# Tuning a nanobody against an Orpheovirus hydrolase-like protein

The target, a hydrolase-like protein from Orpheovirus IHUMI-LCC2 (possibly a single domain of it): MADRRLITDETDLHDINIVVVVKDVNKLEEDGFTIDRKIAGSIVCQPPKGYTRKHLVQDDNIIRYQTPTYINKN

The starting nanobody: QVQLVEYGGGSVQAGGYLRLSCVASGSTSGIFAMGWYRQAPGKERELVASISLLGLTDYADSVKGRFTISRDNAKNTVYLQMNSLKPEDTAVYYCAAEVLLGRVTTYWGQGTQVTVSS

Residues are numbered sequentially along each chain, not by an antibody scheme. All structures and outcomes here come from computation, and none has been measured in an experiment.

The site lies mostly on the target's strands, where hydrophobic V19, V21, I39 and V44 sit among polar N17, R37, R64 and Q66. The nanobody meets it with all three binding loops: G30 and F32 in CDR1, L54 and L56 in CDR2, and E98, L100 and V104 in CDR3. Each design is made from the current lead, the best so far, and compared with it. All mutations are in the nanobody.

## Design 1

What happens when F32→L in CDR1 is combined with L100→R in CDR3?

Result: The design ranks far worse than the starting nanobody and has no reliable pose. Originally, F32 rests on the target's V19, I39 and V44, while L100 fits against its N17, V19, Q66, T67 and P68. Shrinking one hydrophobic side chain and charging the other could each spoil the fit.

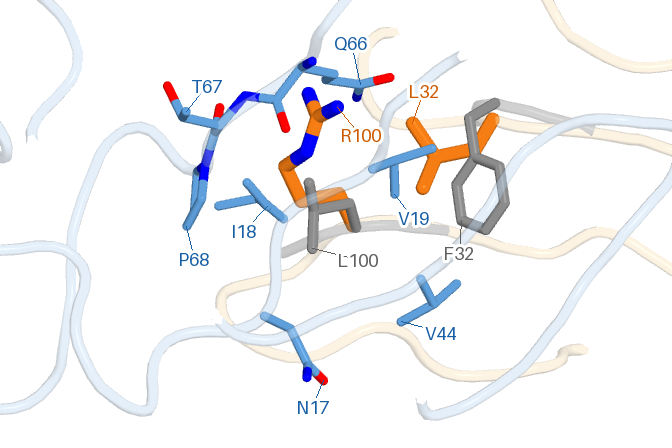
L100→R and F32→L laid onto the earlier pose, with old side chains gray, new ones orange and target residues, including V19, V44 and Q66, blue. These views use one predicted model apiece and draw its polar contacts as dashes; the description keeps to bonds found in a majority of the models.

## Design 2

How do S29→A in CDR1 and L53→I in CDR2 affect the ranking?

Result: It stays about the same, and neither mutation is kept. Position 29 has no lasting contact with either side chain, and isoleucine loses only the faint contact of L53 with target Q66. Little seems to be at stake in these swaps.

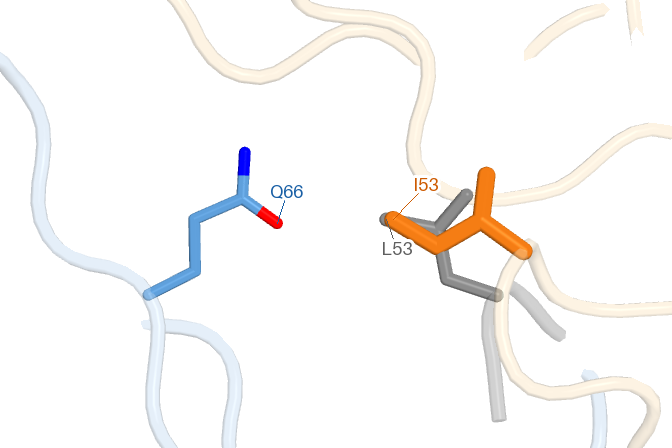
L53→I beside target Q66.

## Design 3

Does R103→K in CDR3 make a difference?

Result: Predicted binding is essentially unchanged, so R103 stays. Both positively charged side chains just graze target N17. The backbone hydrogen bond from nanobody V104 to that asparagine disappears, apparently at little cost.

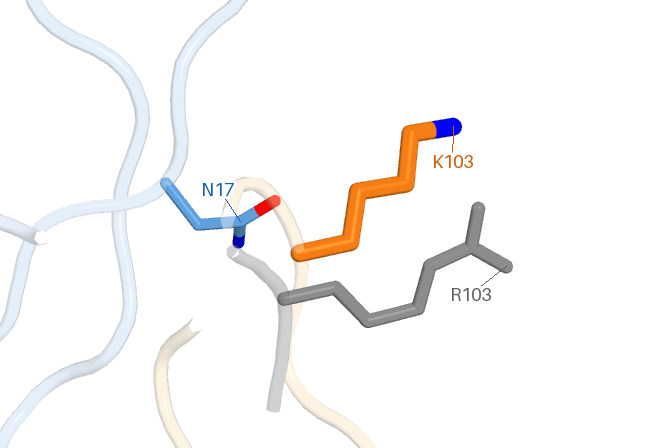
R103→K near target N17.

## Design 4

What follows from adding a side chain in CDR1 with G30→M?

Result: The design ranks level with the current lead and is not adopted. The glycine's backbone hydrogen bond to target Q66 gives way to a glancing contact with target T69. Meanwhile, nanobody R103 gains a salt bridge to target D36 and a hydrogen bond to target Q46, so losses and gains may cancel.

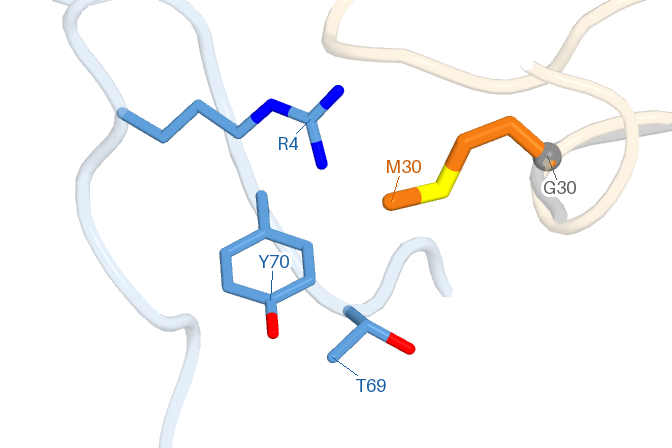
G30→M with target R4, T69 and Y70, the old binder laid onto the new pose.

## Design 5

How does CDR3 respond to L100→R together with G102→R?

Result: The pair is predicted to diminish binding sharply, and the nanobody can no longer be placed with confidence. G102 only skims the target's N17, P68 and Y70, whereas L100 is well seated. Both designs with R100 fare badly, which casts suspicion on a charge there, although neither tests it alone.

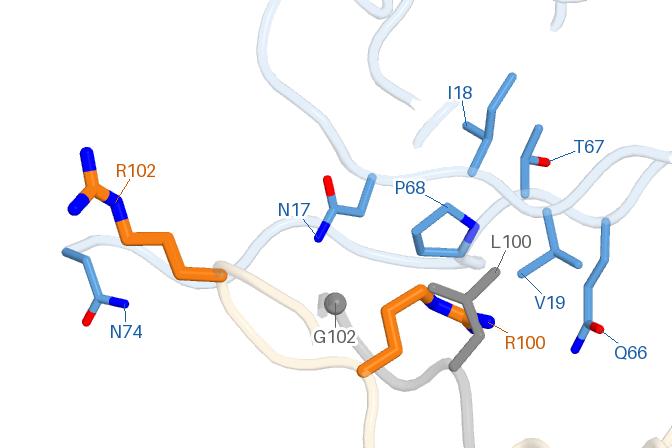
L100→R and G102→R among target N17, V19, Q66, P68 and N74.

## Design 6

Where do A33→N in CDR1 and L54→G in CDR2 leave the design?

Result: It ranks far worse, with no dependable pose. In the current lead, A33 lightly meets target I39, and L54 lies against target V21 and R64. Glycine removes that side chain, while asparagine brings a larger, polar group near a hydrophobic residue. Either could be responsible.

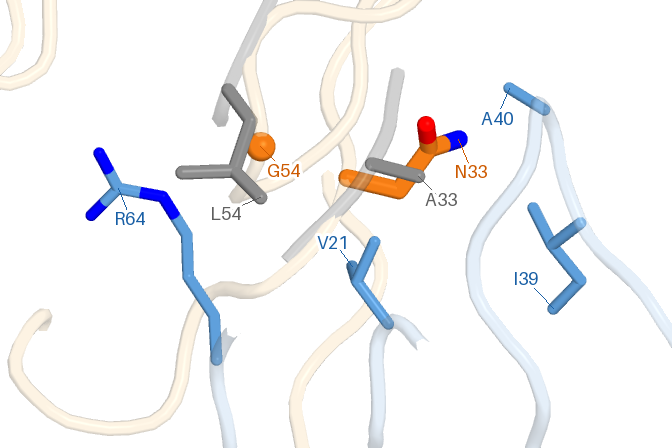
L54→G and A33→N with target V21, I39, A40 and R64.

## Design 7

What is the effect of F32→T in CDR1 plus L56→I in CDR2?

Result: Predicted binding falls steeply, and no convincing complex emerges. Threonine is probably too small and polar to replace F32 over the target's V19, I39 and V44. The change at L56, which sits against target G41, looks milder but cannot be cleared of blame.

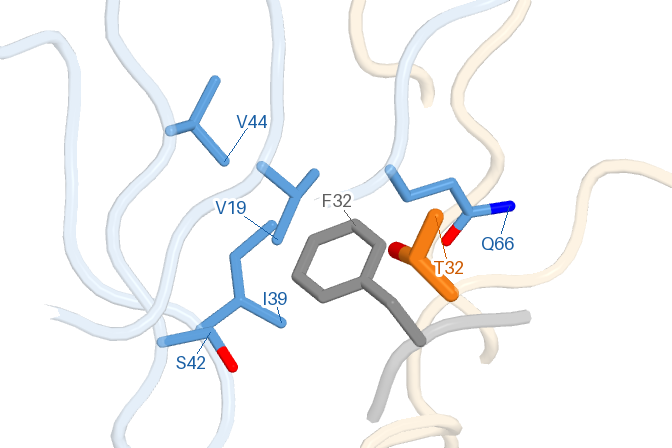
F32→T facing target V19, I39 and V44.

## Design 8

What do the aromatic mutations L56→F in CDR2 and G102→Y in CDR3 bring?

Result: The ranking hardly moves, and the starting nanobody remains the current lead. F56 keeps the contact with target G41 and reaches target V21, while Y102 leans on target N72. There appears to be room for both rings, but added contact need not mean a better design.

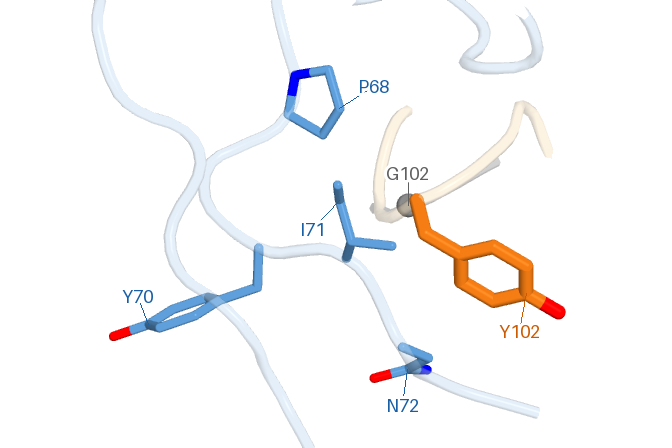
G102→Y beside target P68, Y70, I71 and N72.

## Design 9

How does L54→F in CDR2 compare with the current lead?

Result: This mutation is predicted to boost binding, and the design becomes the current lead. Phenylalanine retains the leucine's contacts with target V21 and R64 and extends to target Y65. The broader ring probably covers this patch more fully, including the hydrocarbon stretch of the arginine side chain.

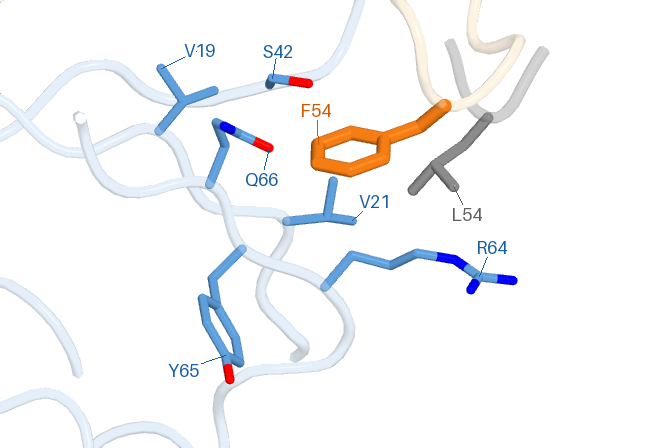
L54→F with target V21, R64, Y65 and their neighbours.

## Design 10

What if the reversal F54→L is paired with L100→F in CDR3?

Result: The design ranks far worse and lacks a trustworthy pose, so F54 and L100 stay. The reversal removes the ring that reaches target Y65, yet the starting nanobody docks with leucine there. That points toward F100, which may not fit among the target's N17, Q66, T67 and P68.

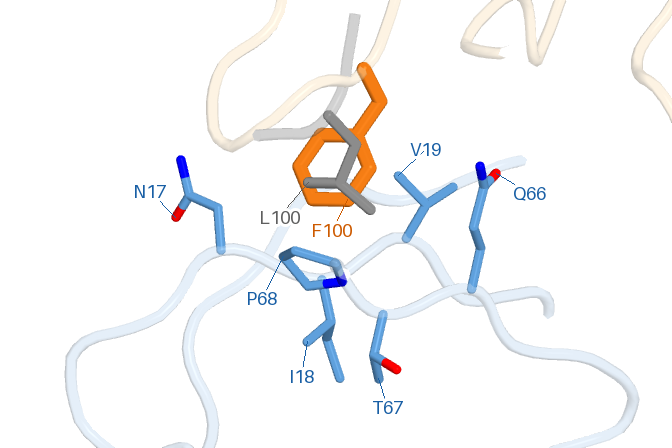
L100→F among target N17, V19, Q66, T67 and P68.

## Design 11

How do the CDR3 mutations E98→Q and V104→Y fare together?

Result: They rank worse and are dropped. Q98 still touches target I39 but loses the salt bridge to target R37. Y104 keeps contact with target N17, though not the backbone hydrogen bond, and trades target V44 for R37 and I39.

The rest of the loop changes partners too. G102 and R103 lose hydrogen bonds to the target backbone at N17 and D15, while L100 gains contact with target I18 and L101 a backbone hydrogen bond to target T69. This rearrangement may be the cost, but neither mutation is isolated.

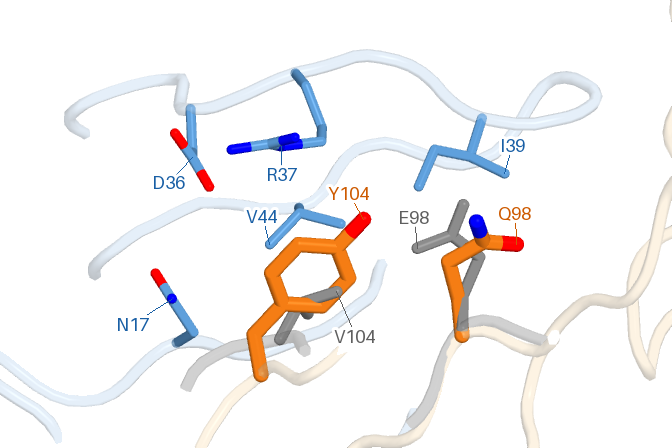
V104→Y and E98→Q with target N17, R37, I39 and V44.

## Design 12

What does L56→H do in CDR2?

Result: Histidine is predicted to diminish binding, so leucine remains. In the current lead, L56 lies against target V21 and G41, whereas H56 only brushes target A40 and G41. Since phenylalanine is tolerated in design 8, polarity is a likelier problem than ring shape.

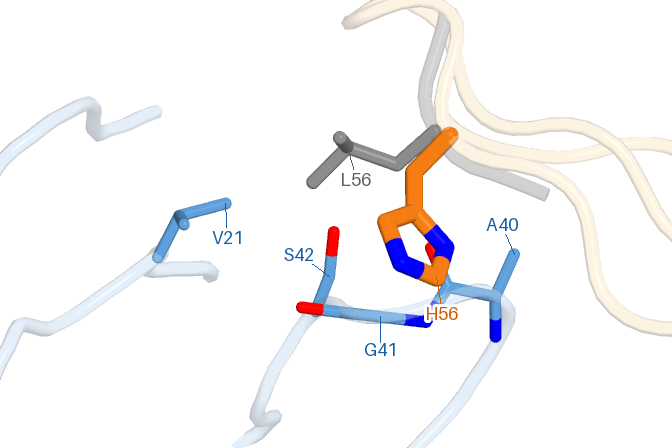
L56→H near target V21, A40, G41 and S42.

## Design 13

What happens with L100→F alone, while F54 stays in place?

Result: The design ranks far worse, and its pose is too uncertain to interpret. This mutation is therefore enough to cause a drop like that of design 10. The space formed by the target's N17, Q66, T67 and P68 seems to suit a branched aliphatic side chain better than a large, rigid ring.

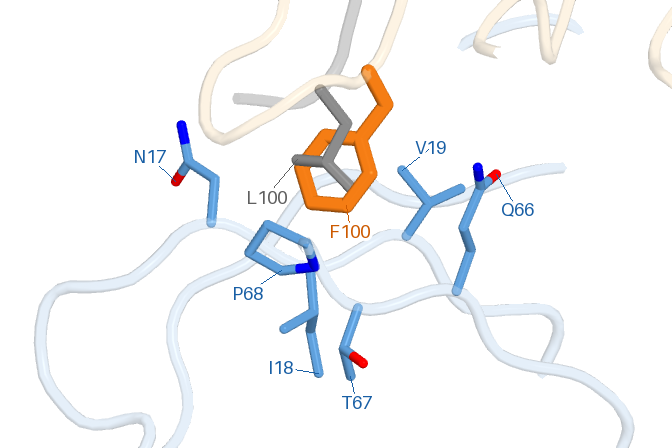
L100→F with target N17, I18, V19 and Q66 to P68.

## Design 14

How does removing a CDR2 charge with D58→L turn out?

Result: A large loss of binding is predicted, and D58 is retained. Leucine sits more closely against target A40 than aspartate does, while nanobody R103 loses its hydrogen bond to the backbone of target D15. These modest changes do not explain so large a drop.

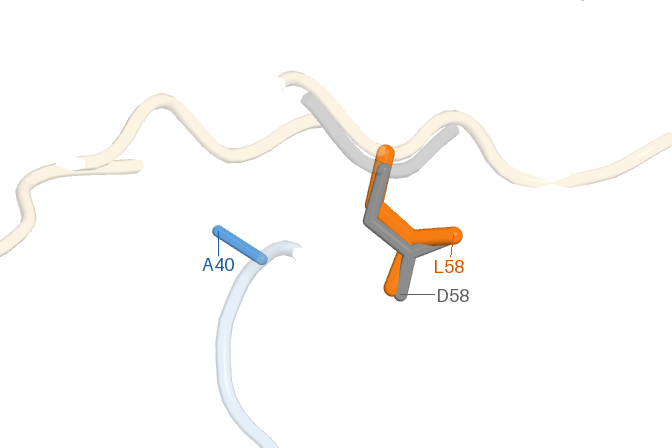
D58→L next to target A40.

## Design 15

What comes of F54→D, which puts an acid near target R64?

Result: The design ranks worse, and F54 stays. Aspartate forms a salt bridge with target R64 but gives up target V21 and Y65. Nanobody L56 also leaves V21, and R103 and V104 lose their hydrogen bonds to target D15 and N17. Hydrophobic coverage appears to be worth more here than a charge pair.

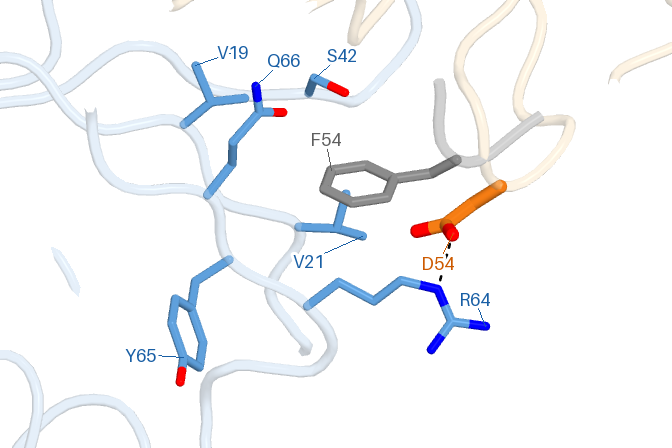
F54→D facing target V21, R64 and Y65.

## Design 16

How does a design with S52→Y in CDR2 and V104→N in CDR3 rank?

Result: It ranks far worse, with no credible placement on the target. S52 sits at the edge of target A40 and S42, where tyrosine may be too bulky. V104 contacts target N17 and V44, and asparagine is a poor chemical match for that valine. The two effects cannot be separated.

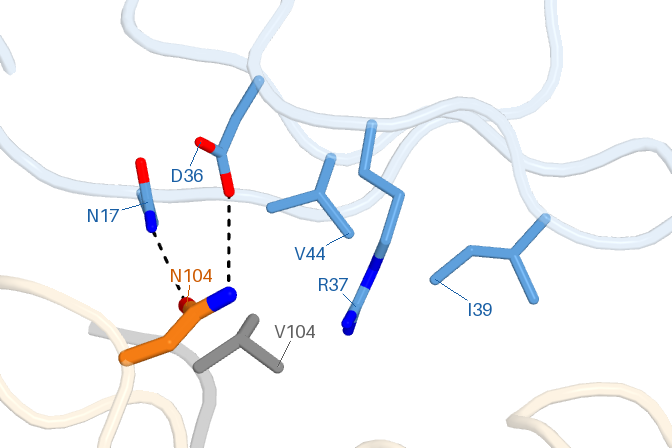
V104→N with target N17, R37, I39 and V44.

## Design 17

What results from L53→T in CDR2 combined with E98→R in CDR3?

Result: Together they are predicted to boost binding, and both enter the current lead. T53 hydrogen-bonds to target Q66, which leucine scarcely reaches. R98 keeps contact with target I39 but replaces the salt bridge to target R37 with a close approach of like charges. Elsewhere, nanobody L101 gains a backbone hydrogen bond with target N72, and L56 loses contact with target V21.

The new hydrogen bonds may outweigh the expected repulsion. Neither mutation can be credited alone, but the salt bridge is evidently dispensable in this combination.

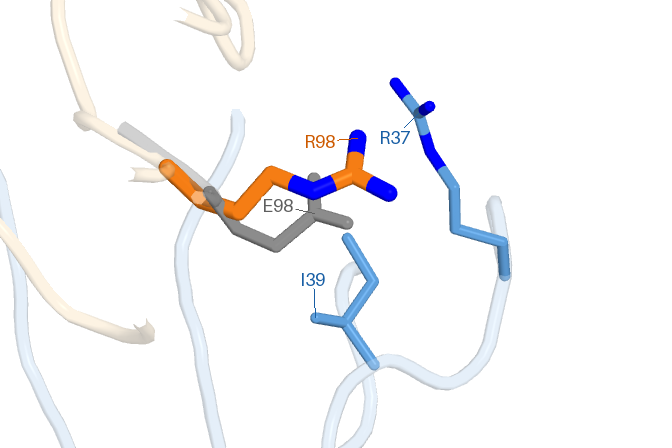
E98→R beside target R37 and I39.

## The final design

Design 17 is the best overall, carrying L53→T, L54→F and E98→R. It ranks far better than the start, and its predicted interface is moderately confident.

Its sequence: QVQLVEYGGGSVQAGGYLRLSCVASGSTSGIFAMGWYRQAPGKERELVASISTFGLTDYADSVKGRFTISRDNAKNTVYLQMNSLKPEDTAVYYCAARVLLGRVTTYWGQGTQVTVSS

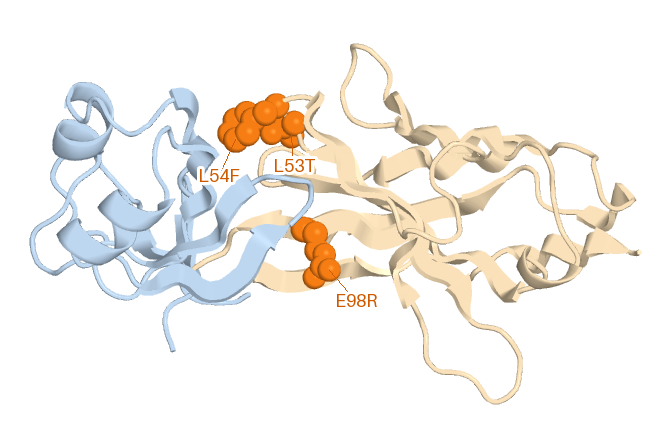
The whole final complex, with the target pale blue, the nanobody pale orange and the side chains that differ from the start as orange spheres.

## What this target wants from a binder

The predictions favor hydrophobic side chains matched in shape to each patch. Nanobody position 54 does best with phenylalanine, against target V21, R64 and Y65. Position 100 favors leucine, between target N17, V19 and Q66 to P68, and position 56 a nonpolar residue beside target G41. F32, over the target's V19, I39 and V44, and V104, against its N17 and V44, also look worth keeping, though that evidence comes from paired mutations.

Around this core, the favored model has polar contacts. T53 and the backbone of nanobody I31 hydrogen-bond to target Q66, the CDR3 backbone bonds to target N17 and N72, and R103 pairs with target D15. Position 98 touches target I39 and need not be acidic.

The predictions argue against phenylalanine and probably arginine at nanobody position 100, aspartate at 54, histidine at 56 and smaller residues at 32. They also favor keeping D58 over leucine, even though its contacts give little sign of why.